How can a small protein hold on to a greasy patch with charges all around its rim? That was the problem posed by this site on a bacterial DUF2161 domain-containing phosphodiesterase, where leucines called for nonpolar partners and nearby acids and bases needed water or polar company. Every structure and binding outcome described here came from a model, and none was measured.

The target's sequence was: MPLESDLYPPVKALLESQGYVVKGEVAHCDVVGVRDDGPPVIVELKRAFNLGLLLQGVDRLALTDTVYLGIGRIPKQSKEIRGLCRRLGLGLIVVTGQRAEVLLDPAPYAPRKNKRKVGRLLGEHARRVGDPNLGGSSTKVPMMTSYRQEAVRCAELLRAGPMKLAQMRASADVPNAAKILQKDYYGWFERVERGTYALTPAGLTGIARYTEPSVSAAGS

The starting design, a two-helix minibinder of 63 residues, was: MEEEEREEMRRKRERYEEIADAIREIYIEMPESGDDPDARFLRRLYEEAVREVRRLRAKMRRR

Computed backbone of the complex, before any changes:
Amino acid sequence: MPLESDLYPPVKALLESQGYVVKGEVAHCDVVGVRDDGPPVIVELKRAFNLGLLLQGVDRLALTDTVYLGIGRIPKQSKEIRGLCRRLGLGLIVVTGQRAEVLLDPAPYAPRKNKRKVGRLLGEHARRVGDPNLGGSSTKVPMMTSYRQEAVRCAELLRAGPMKLAQMRASADVPNAAKILQKDYYGWFERVERGTYALTPAGLTGIARYTEPSVSAAGS
Amino acid sequence: MEEEEREEMRRKRERYEEIADAIREIYIEMPESGDDPDARFLRRLYEEAVREVRRLRAKMRRR
Repeated sequence: MPLESDLYPPVKALLESQGYVVKGEVAHCDVVGVRDDGPPVIVELKRAFNLGLLLQGVDRLALTDTVYLGIGRIPKQSKEIRGLCRRLGLGLIVVTGQRAEVLLDPAPYAPRKNKRKVGRLLGEHARRVGDPNLGGSSTKVPMMTSYRQEAVRCAELLRAGPMKLAQMRASADVPNAAKILQKDYYGWFERVERGTYALTPAGLTGIARYTEPSVSAAGS
Repeated sequence: MEEEEREEMRRKRERYEEIADAIREIYIEMPESGDDPDARFLRRLYEEAVREVRRLRAKMRRR
């Protein structure tokens, strides 16, 4: 059974591969990464997903918009957990063995506005000015992982139109295309015929965030 | 200290409320099929968050 401390080295390695200087146990945060061109990244670690981990993650959003929950195994309720994280503005990282994979980047989903709507009418005045979105969440350069790198390559192949999986697999740049398309963590791909895939509107807009030199300029 | 402790409890209560609201939004969108482990998981998580909200509200009323 993996220990919670076993999660730190793969997460540290992931962040370091993206240029972050990483330290653990900083200011009550499990993992903190700092990079010259952006705000700090915080990752809270737990072997299994639970309410305590959610609370820690939501608390860290007061420090930075870039907060991930790091868990030690893909849970059976992965779709529901990703949906919950998305609504709370949290990212999600899973560690399997010695590899860390980003399942979800933090981004402002309507949930901050929806939360105010469920609670009170008092938040309606703030929503007109867009206060909840003052974090610049769409202006950040998200972490690049092995899944994300391959997903971007799959998406780039599909920009010209639908393509058969067999053709995508023949590309040396995307040897794991079937797995990437099947997992579809970001909702970028859709099956339009047997063996044929196309890019969704979310995929068209999503890959713009990962084009290396120009992504940070969108919100700066 | 009482004011600082009270503010901390208020912040924590608000966080649990945010979490509970997010769970409710997902739960409402789920199909109403019979014995669904995913729905049961979310309901247990929701009930736990609501219990914490109630607990904190009660503590904040006592002073």

From its first helix, the binder laid Y16, I19, A22, I23 and I26 across the target's L51, L54, L55, V58, L84 and L88. From its second, F41 met the target's F49, Q77 and I81, while L45 and A49 touched L51. At the rim, salt bridges joined the binder's R15 to the target's D59, and its E25 and E29 to the target's R87.

The first trial was E25K, and carrying it, the binder formed a predicted interaction that matched that of the starting design. In the first helix, glutamate had paired with the target's R87, whereas lysine only grazed it. That bridge seemed dispensable, perhaps because exposed charges are already well served by water. The change was not kept.

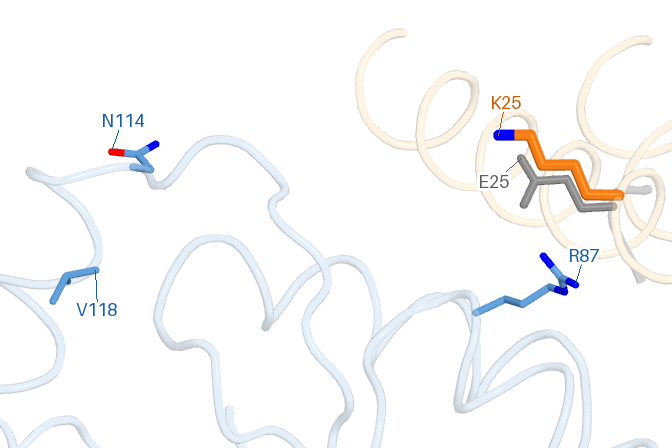
E25K is shown near the target's R87, N114 and V118, with the old side chain gray, the new one orange and target residues blue. In every panel, a dashed line is a polar contact in that particular model; the text goes by what most predictions agree on, which may be fewer bonds.

Next, the D21Q change was computed to be neutral for binding. Neither side chain at this first-helix position made steady contact with the target, so removing the charge had little to act on. The aspartate stayed.

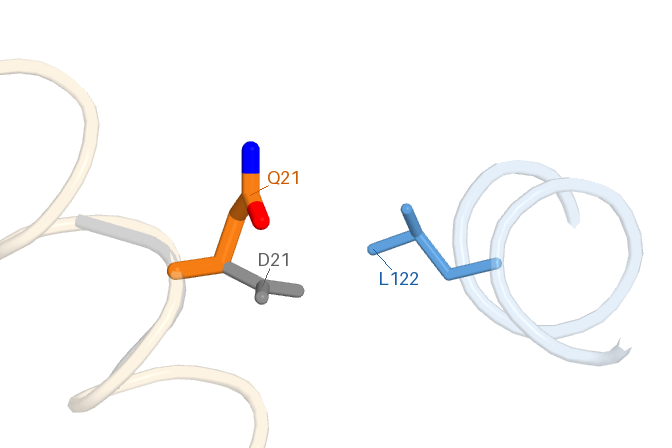
D21Q is shown with the target's L122, the old binder laid onto the new pose.

Once E29M was made, the binder was expected to grip the target about as tightly as before. At the end of the first helix, the salt bridge to the target's R87 went. In a shifted pose, methionine leaned against the target's R148, with backbone hydrogen bonding to R148 and Y210. One set of contacts apparently paid for the other, and the starting design stood.

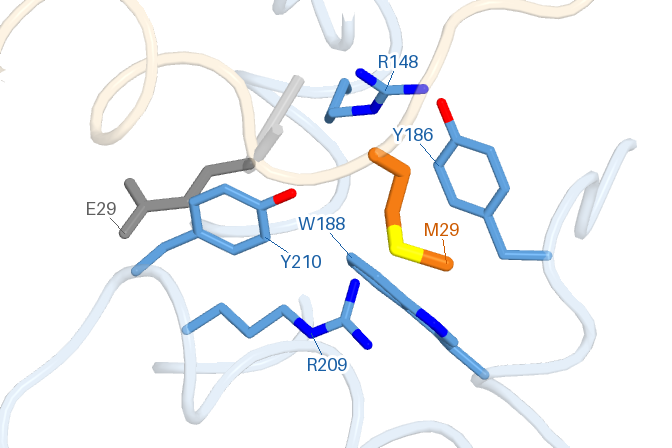
E29M is shown among the target's R148, Y186 and Y210, the old binder laid onto the new pose.

Predicted binding strength for the I26V variant was higher than for the starting design. Isoleucine, late in the first helix, had rested against the target's G83, L84 and R87. Valine kept these and added E80, while the binder's I19 reached the target's L55. Being one carbon smaller yet still nonpolar, valine may have let the helix settle more snugly. This became the best design so far.

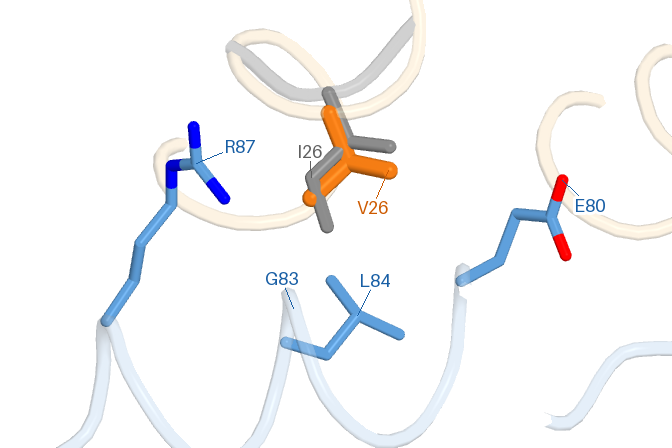
I26V is shown against the target's E80, G83, L84 and R87, the old binder laid onto the new pose.

Carrying R15H+R24A+R43F, the binder formed a stronger modelled interaction than the best design so far. In the first helix, histidine 15 gave up arginine's salt bridge to the target's D59 but still lay against L55, V58 and D59. Position 24, and position 43 in the second helix, had no steady target contact before or after. Shedding three arginines might have eased repulsion from the target's basic residues, but no single change could be credited. All three were carried forward.

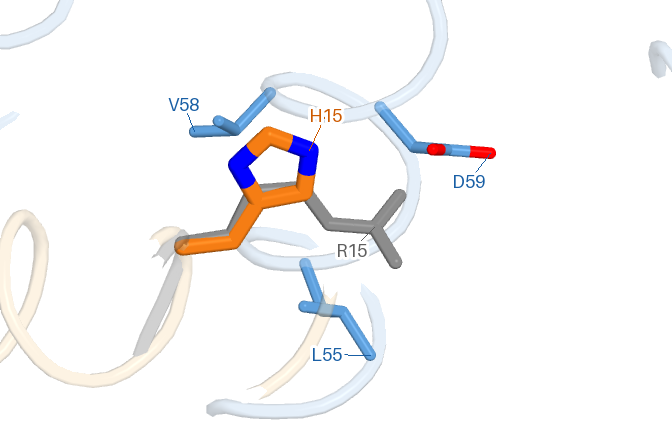
R15H is shown beside the target's L55, V58 and D59, the old binder laid onto the new pose.

The R11P change was predicted to hurt binding. Arginine had only brushed the target's D59, and proline made no steady contact, while the binder's F41 lost the target's Q77. Proline cannot donate a backbone hydrogen bond, so a distorted first helix was the likelier cause than the loss of so faint a contact. It was dropped.

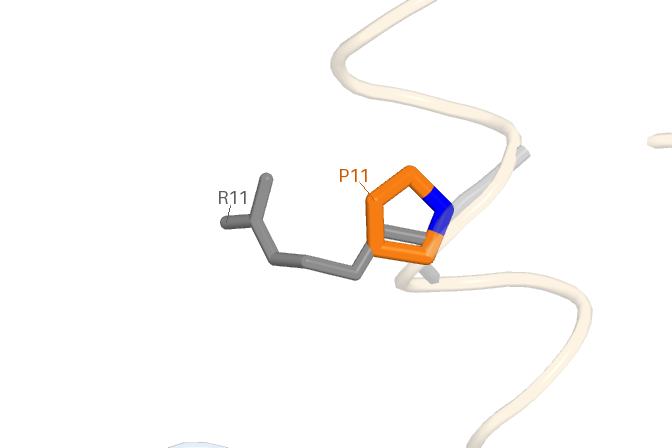
R11P is shown with the old binder laid onto the new pose and no target residue close enough to draw.

Once A22V+E29I+L45I was in place, the binder was expected to grip far more loosely than the best design so far. Valine 22 added the target's L84 and R87 to alanine's contact with L88. Isoleucine 29 lost the bridge to R87 and only skimmed the target's Y185, and isoleucine 45 touched F49 as well as L51. Extra contacts thus did not mean a better fit. All three new side chains branch close to the backbone, which may have strained or crowded the helices, though none could be singled out. The set was discarded.

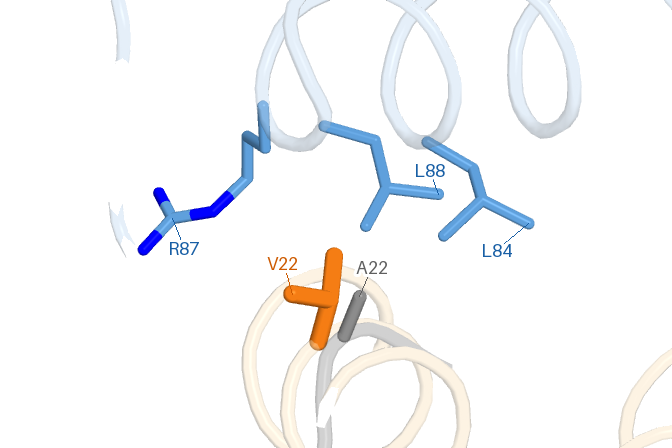
A22V is shown facing the target's L84, R87 and L88, the old binder laid onto the new pose.

Computed binding strength for the M30Q variant was level with the best design so far. In the loop between the helices, methionine and glutamine both lay against the target's E80, suggesting that a flexible chain of this length could be polar or nonpolar. Methionine was retained.

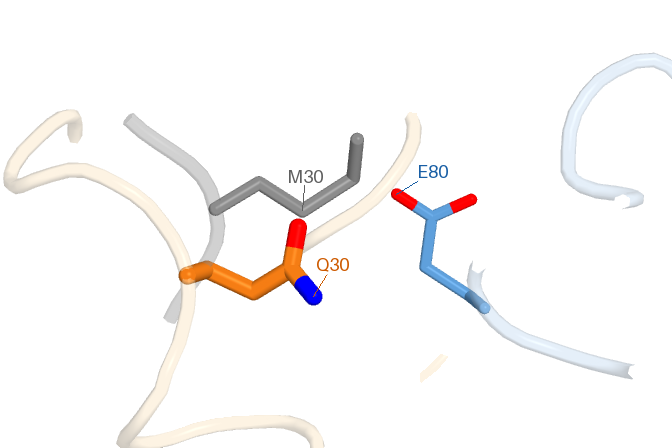
M30Q is shown next to the target's E80.

Carrying V26D, the binder formed a weaker predicted interaction than the best design so far. Aspartate gained a salt bridge to the target's R87 but abandoned valine's contacts with E80, G83 and L84. The binder's L45 picked up the target's F49 and N50 as the pose moved. With valine ahead of both isoleucine and aspartate, position 26 seemed to prefer a compact nonpolar group, even over a charge pair. Valine stayed.

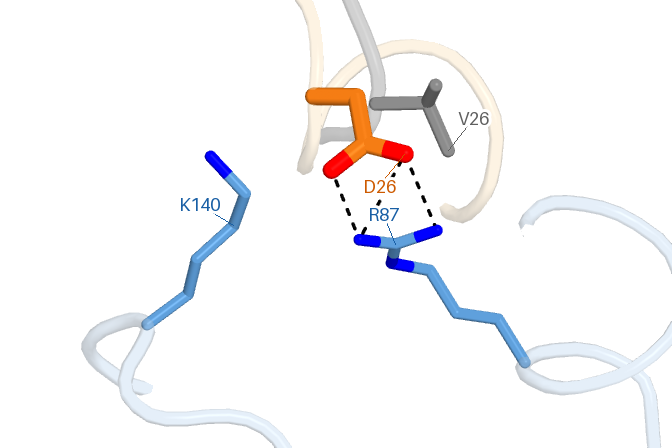
V26D is shown with the target's R87 and K140, the old binder laid onto the new pose.

The E18D+I19P+E48R change was predicted to hurt binding severely, and the model could not place the binder with any certainty. Beforehand, the binder's E18 had been at the fringe of the interface, I19 had nestled among the target's L51, L54, V58 and L88, and E48 had touched L51. Proline in the middle of the contact helix was the natural suspect, but it was not tested alone. None of these went forward.

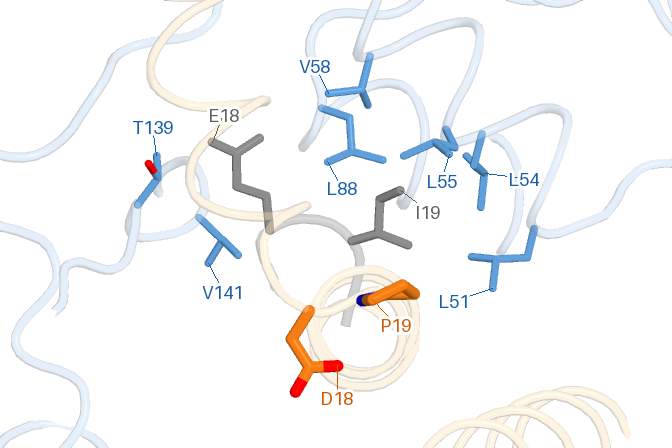
I19P and E18D are shown near the target's L51, L54, V58 and L88, the variant laid onto the earlier design's pose.

Once R51D was made, the binder was expected to grip more tightly than the best design so far. This second-helix arginine had no steady partner, but aspartate formed a salt bridge with the target's R148. The pose shifted, bringing the binder's Y27 and R40 against the target's Y185, with a hydrogen bond from Y27. Reversing the charge plausibly made this basic, tyrosine-rich region easier to approach. The variant became the best design so far.

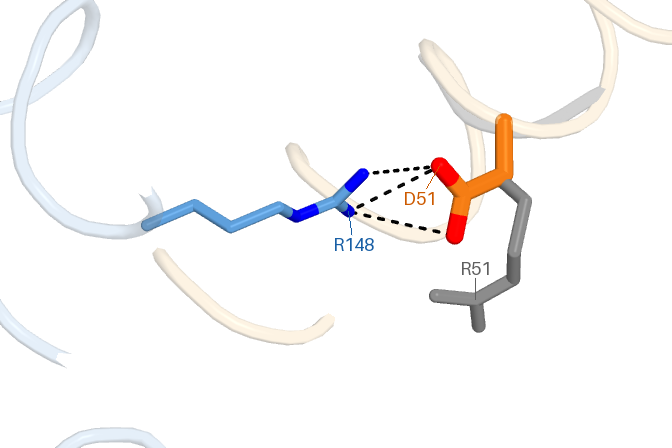
R51D is shown with the target's R148, the old binder laid onto the new pose.

Modelled binding strength for the E47D variant was level with the best design so far. The shorter acid on the second helix kept the bridge to the target's R148 and the contact with Y186, while its hydrogen bond moved from Y186 to Y210. Other contacts around the target's M144 and Y185 were reshuffled. Either acid appeared to serve, and glutamate remained.

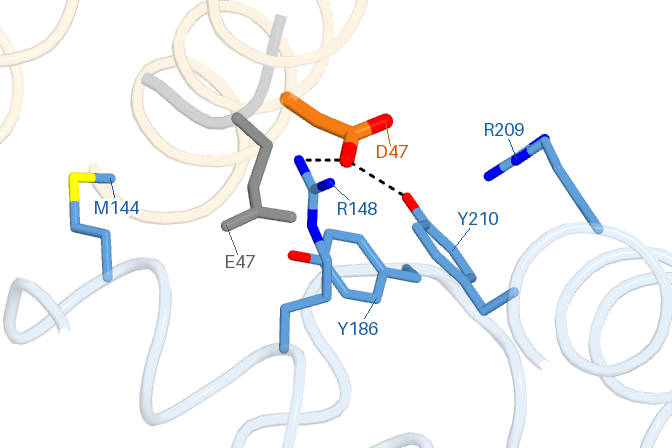
E47D is shown among the target's R148, Y186 and Y210.

Carrying K12F, the binder formed a computed interaction that matched that of the best design so far. Early in the first helix, lysine and phenylalanine both touched the target's L55, and the binder's E47 lost its hydrogen bond to the target's Y186. Lysine's hydrocarbon stem may already have covered the leucine well enough, and it was left in place.

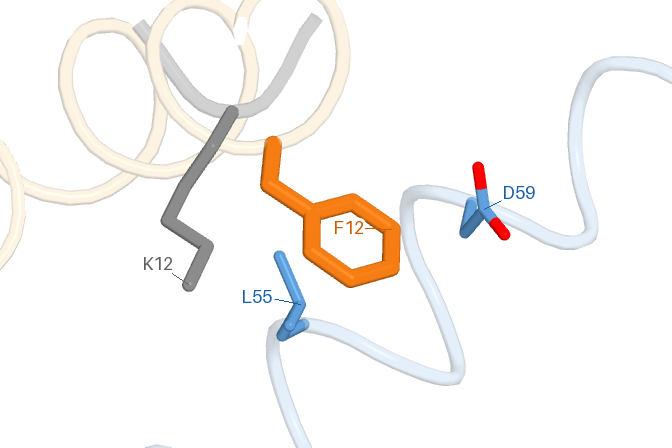
K12F is shown beside the target's L55 and D59.

The R11H+E17V+E52Y change was predicted to hurt binding badly. The binder's R11 by now formed a salt bridge with the target's D59, which histidine lost. Position 17 had no steady contact either way, and tyrosine 52 lost glutamate's faint touch on the target's L51. The binder's Y27 and R40 also left the target's Y185, while V50, R54 and R57 found partners in the target's K183 to Y185 stretch. This rearrangement apparently gave up more than it gained, but could not be traced to one change. The set was rejected.

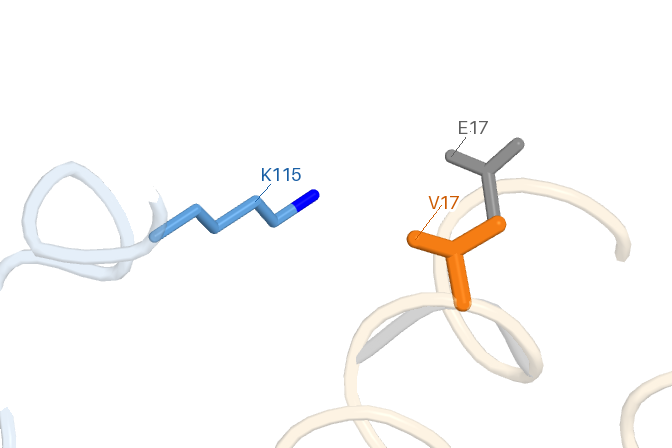
E17V is shown near the target's K115, the old binder laid onto the new pose.

Once Y27F+D38S+R62A was introduced, the binder was expected to grip about as tightly as the best design so far. Phenylalanine 27 lost tyrosine's hydrogen bonds to the target's Y185 and K140 but stayed against M144 and Y185. In the second helix, serine 38 traded a hydrogen bond to the target's Q77 for one to E80, removing an acid that had sat close to another. Position 62, in the tail, remained out of steady contact. The binder's D51 also lost its bridge to R148, so gains and losses may have cancelled. Nothing was carried forward.

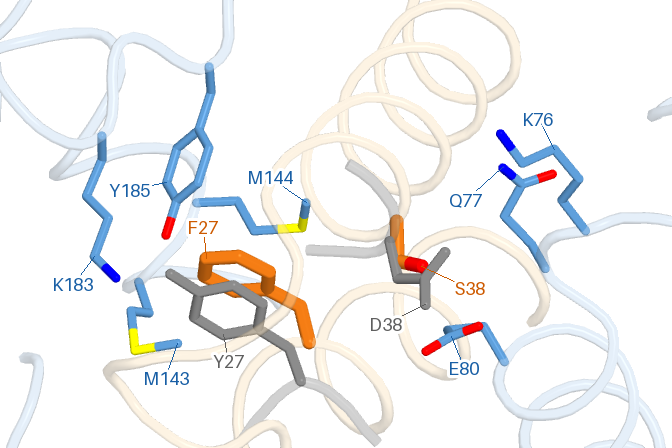
Y27F and D38S are shown with the target's Q77, E80, M144 and Y185.

Predicted binding strength for the L45S variant was far lower than for the best design so far. Leucine in the second helix had pressed against the target's L51, which serine hardly reached, and the binder's F43 lost the target's Y186. A small polar group probably left a gap in the nonpolar core, and may have loosened the binder's own helices too. Leucine was kept.

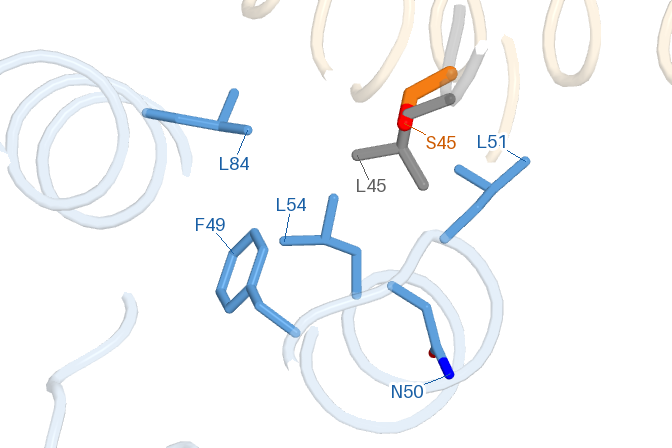
L45S is shown by the target's F49, L51 and L54.

Carrying E25Q+E47G+E52D, the binder formed a far weaker modelled interaction than the best design so far. Glutamine 25 still touched the target's R87, without the salt bridge, and position 52 still just grazed L51. Glycine 47 lost the bridge to R148 and the hold on Y186, while contacts with the target's Y185 and M144 thinned. Since lysine had been tolerated at 25 in the starting design, suspicion fell on glycine, which also destabilizes helices, though it was not tried separately. The changes were set aside.

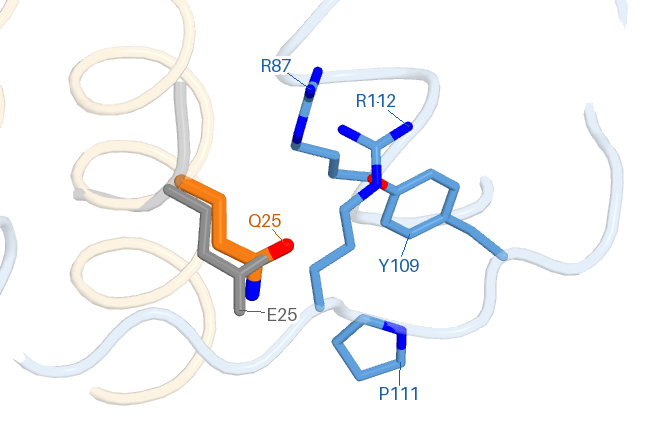
E25Q is shown near the target's R87 and Y109, the old binder laid onto the new pose.

The D21N change was computed to be neutral for binding. Aspartate had been in only glancing contact with the target's K115 and R120, and asparagine had no steady partner. As with glutamine earlier, this position seemed to contribute little, and the change was not adopted.

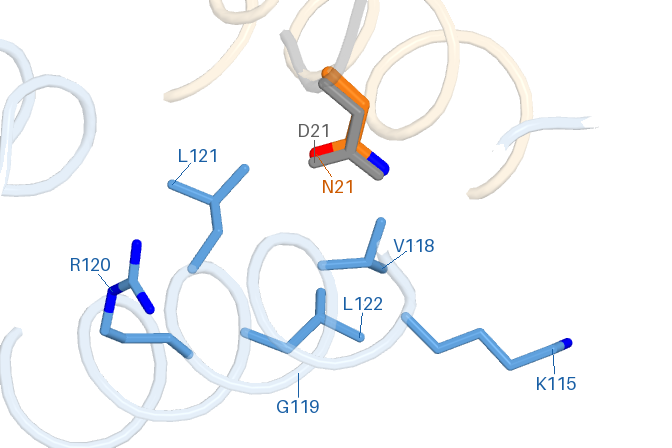
D21N is shown near the target's K115, R120 and L122.

The best design overall was therefore the one reached with R51D, carrying R15H+R24A+I26V+R43F+R51D. It was predicted to bind far better than the start, with a confidently modelled interface. By then the binder's H15 was hydrogen bonded to the target's D59, A24 touched M144, and F43 lay among M144, Y147, Y185 and Y186.

Its sequence was: MEEEEREEMRRKREHYEEIADAIAEVYIEMPESGDDPDARFLFRLYEEAVDEVRRLRAKMRRR

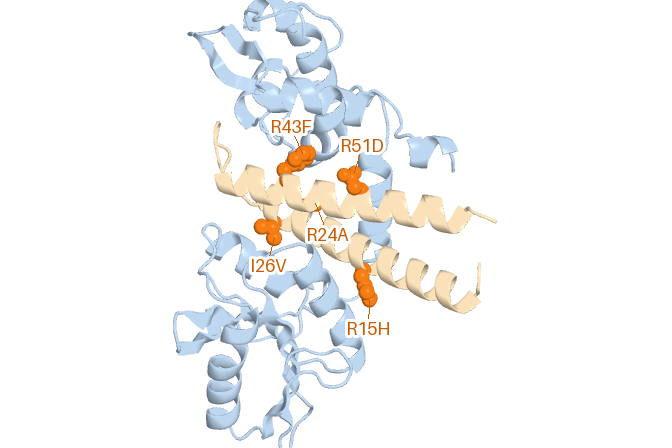
The whole final complex is shown with the target pale blue, the binder pale orange and side chains that differ from the start as orange spheres.

So what did this target want? The predictions favored a nonpolar face over its leucine patch, with leucine at binder position 45 and compact valine at 26 the best supported choices. The binder's Y16, I19, A22, I23 and F41 completed that face, though none was tested alone. The predictions also favored engaging a second region, with acids at binder positions 47 and 51 facing the target's R148, and aromatic rings at 27 and 43 against its M144 and Y185, the rings' role being inferred from contacts. Binder positions 12, 21, 25, 29 and 30 each tolerated a change on its own, without gain. What the predictions argued against was proline within the first helix, a small polar residue at 45, probably glycine at 47, and buying a salt bridge at 26 at the price of nonpolar contact.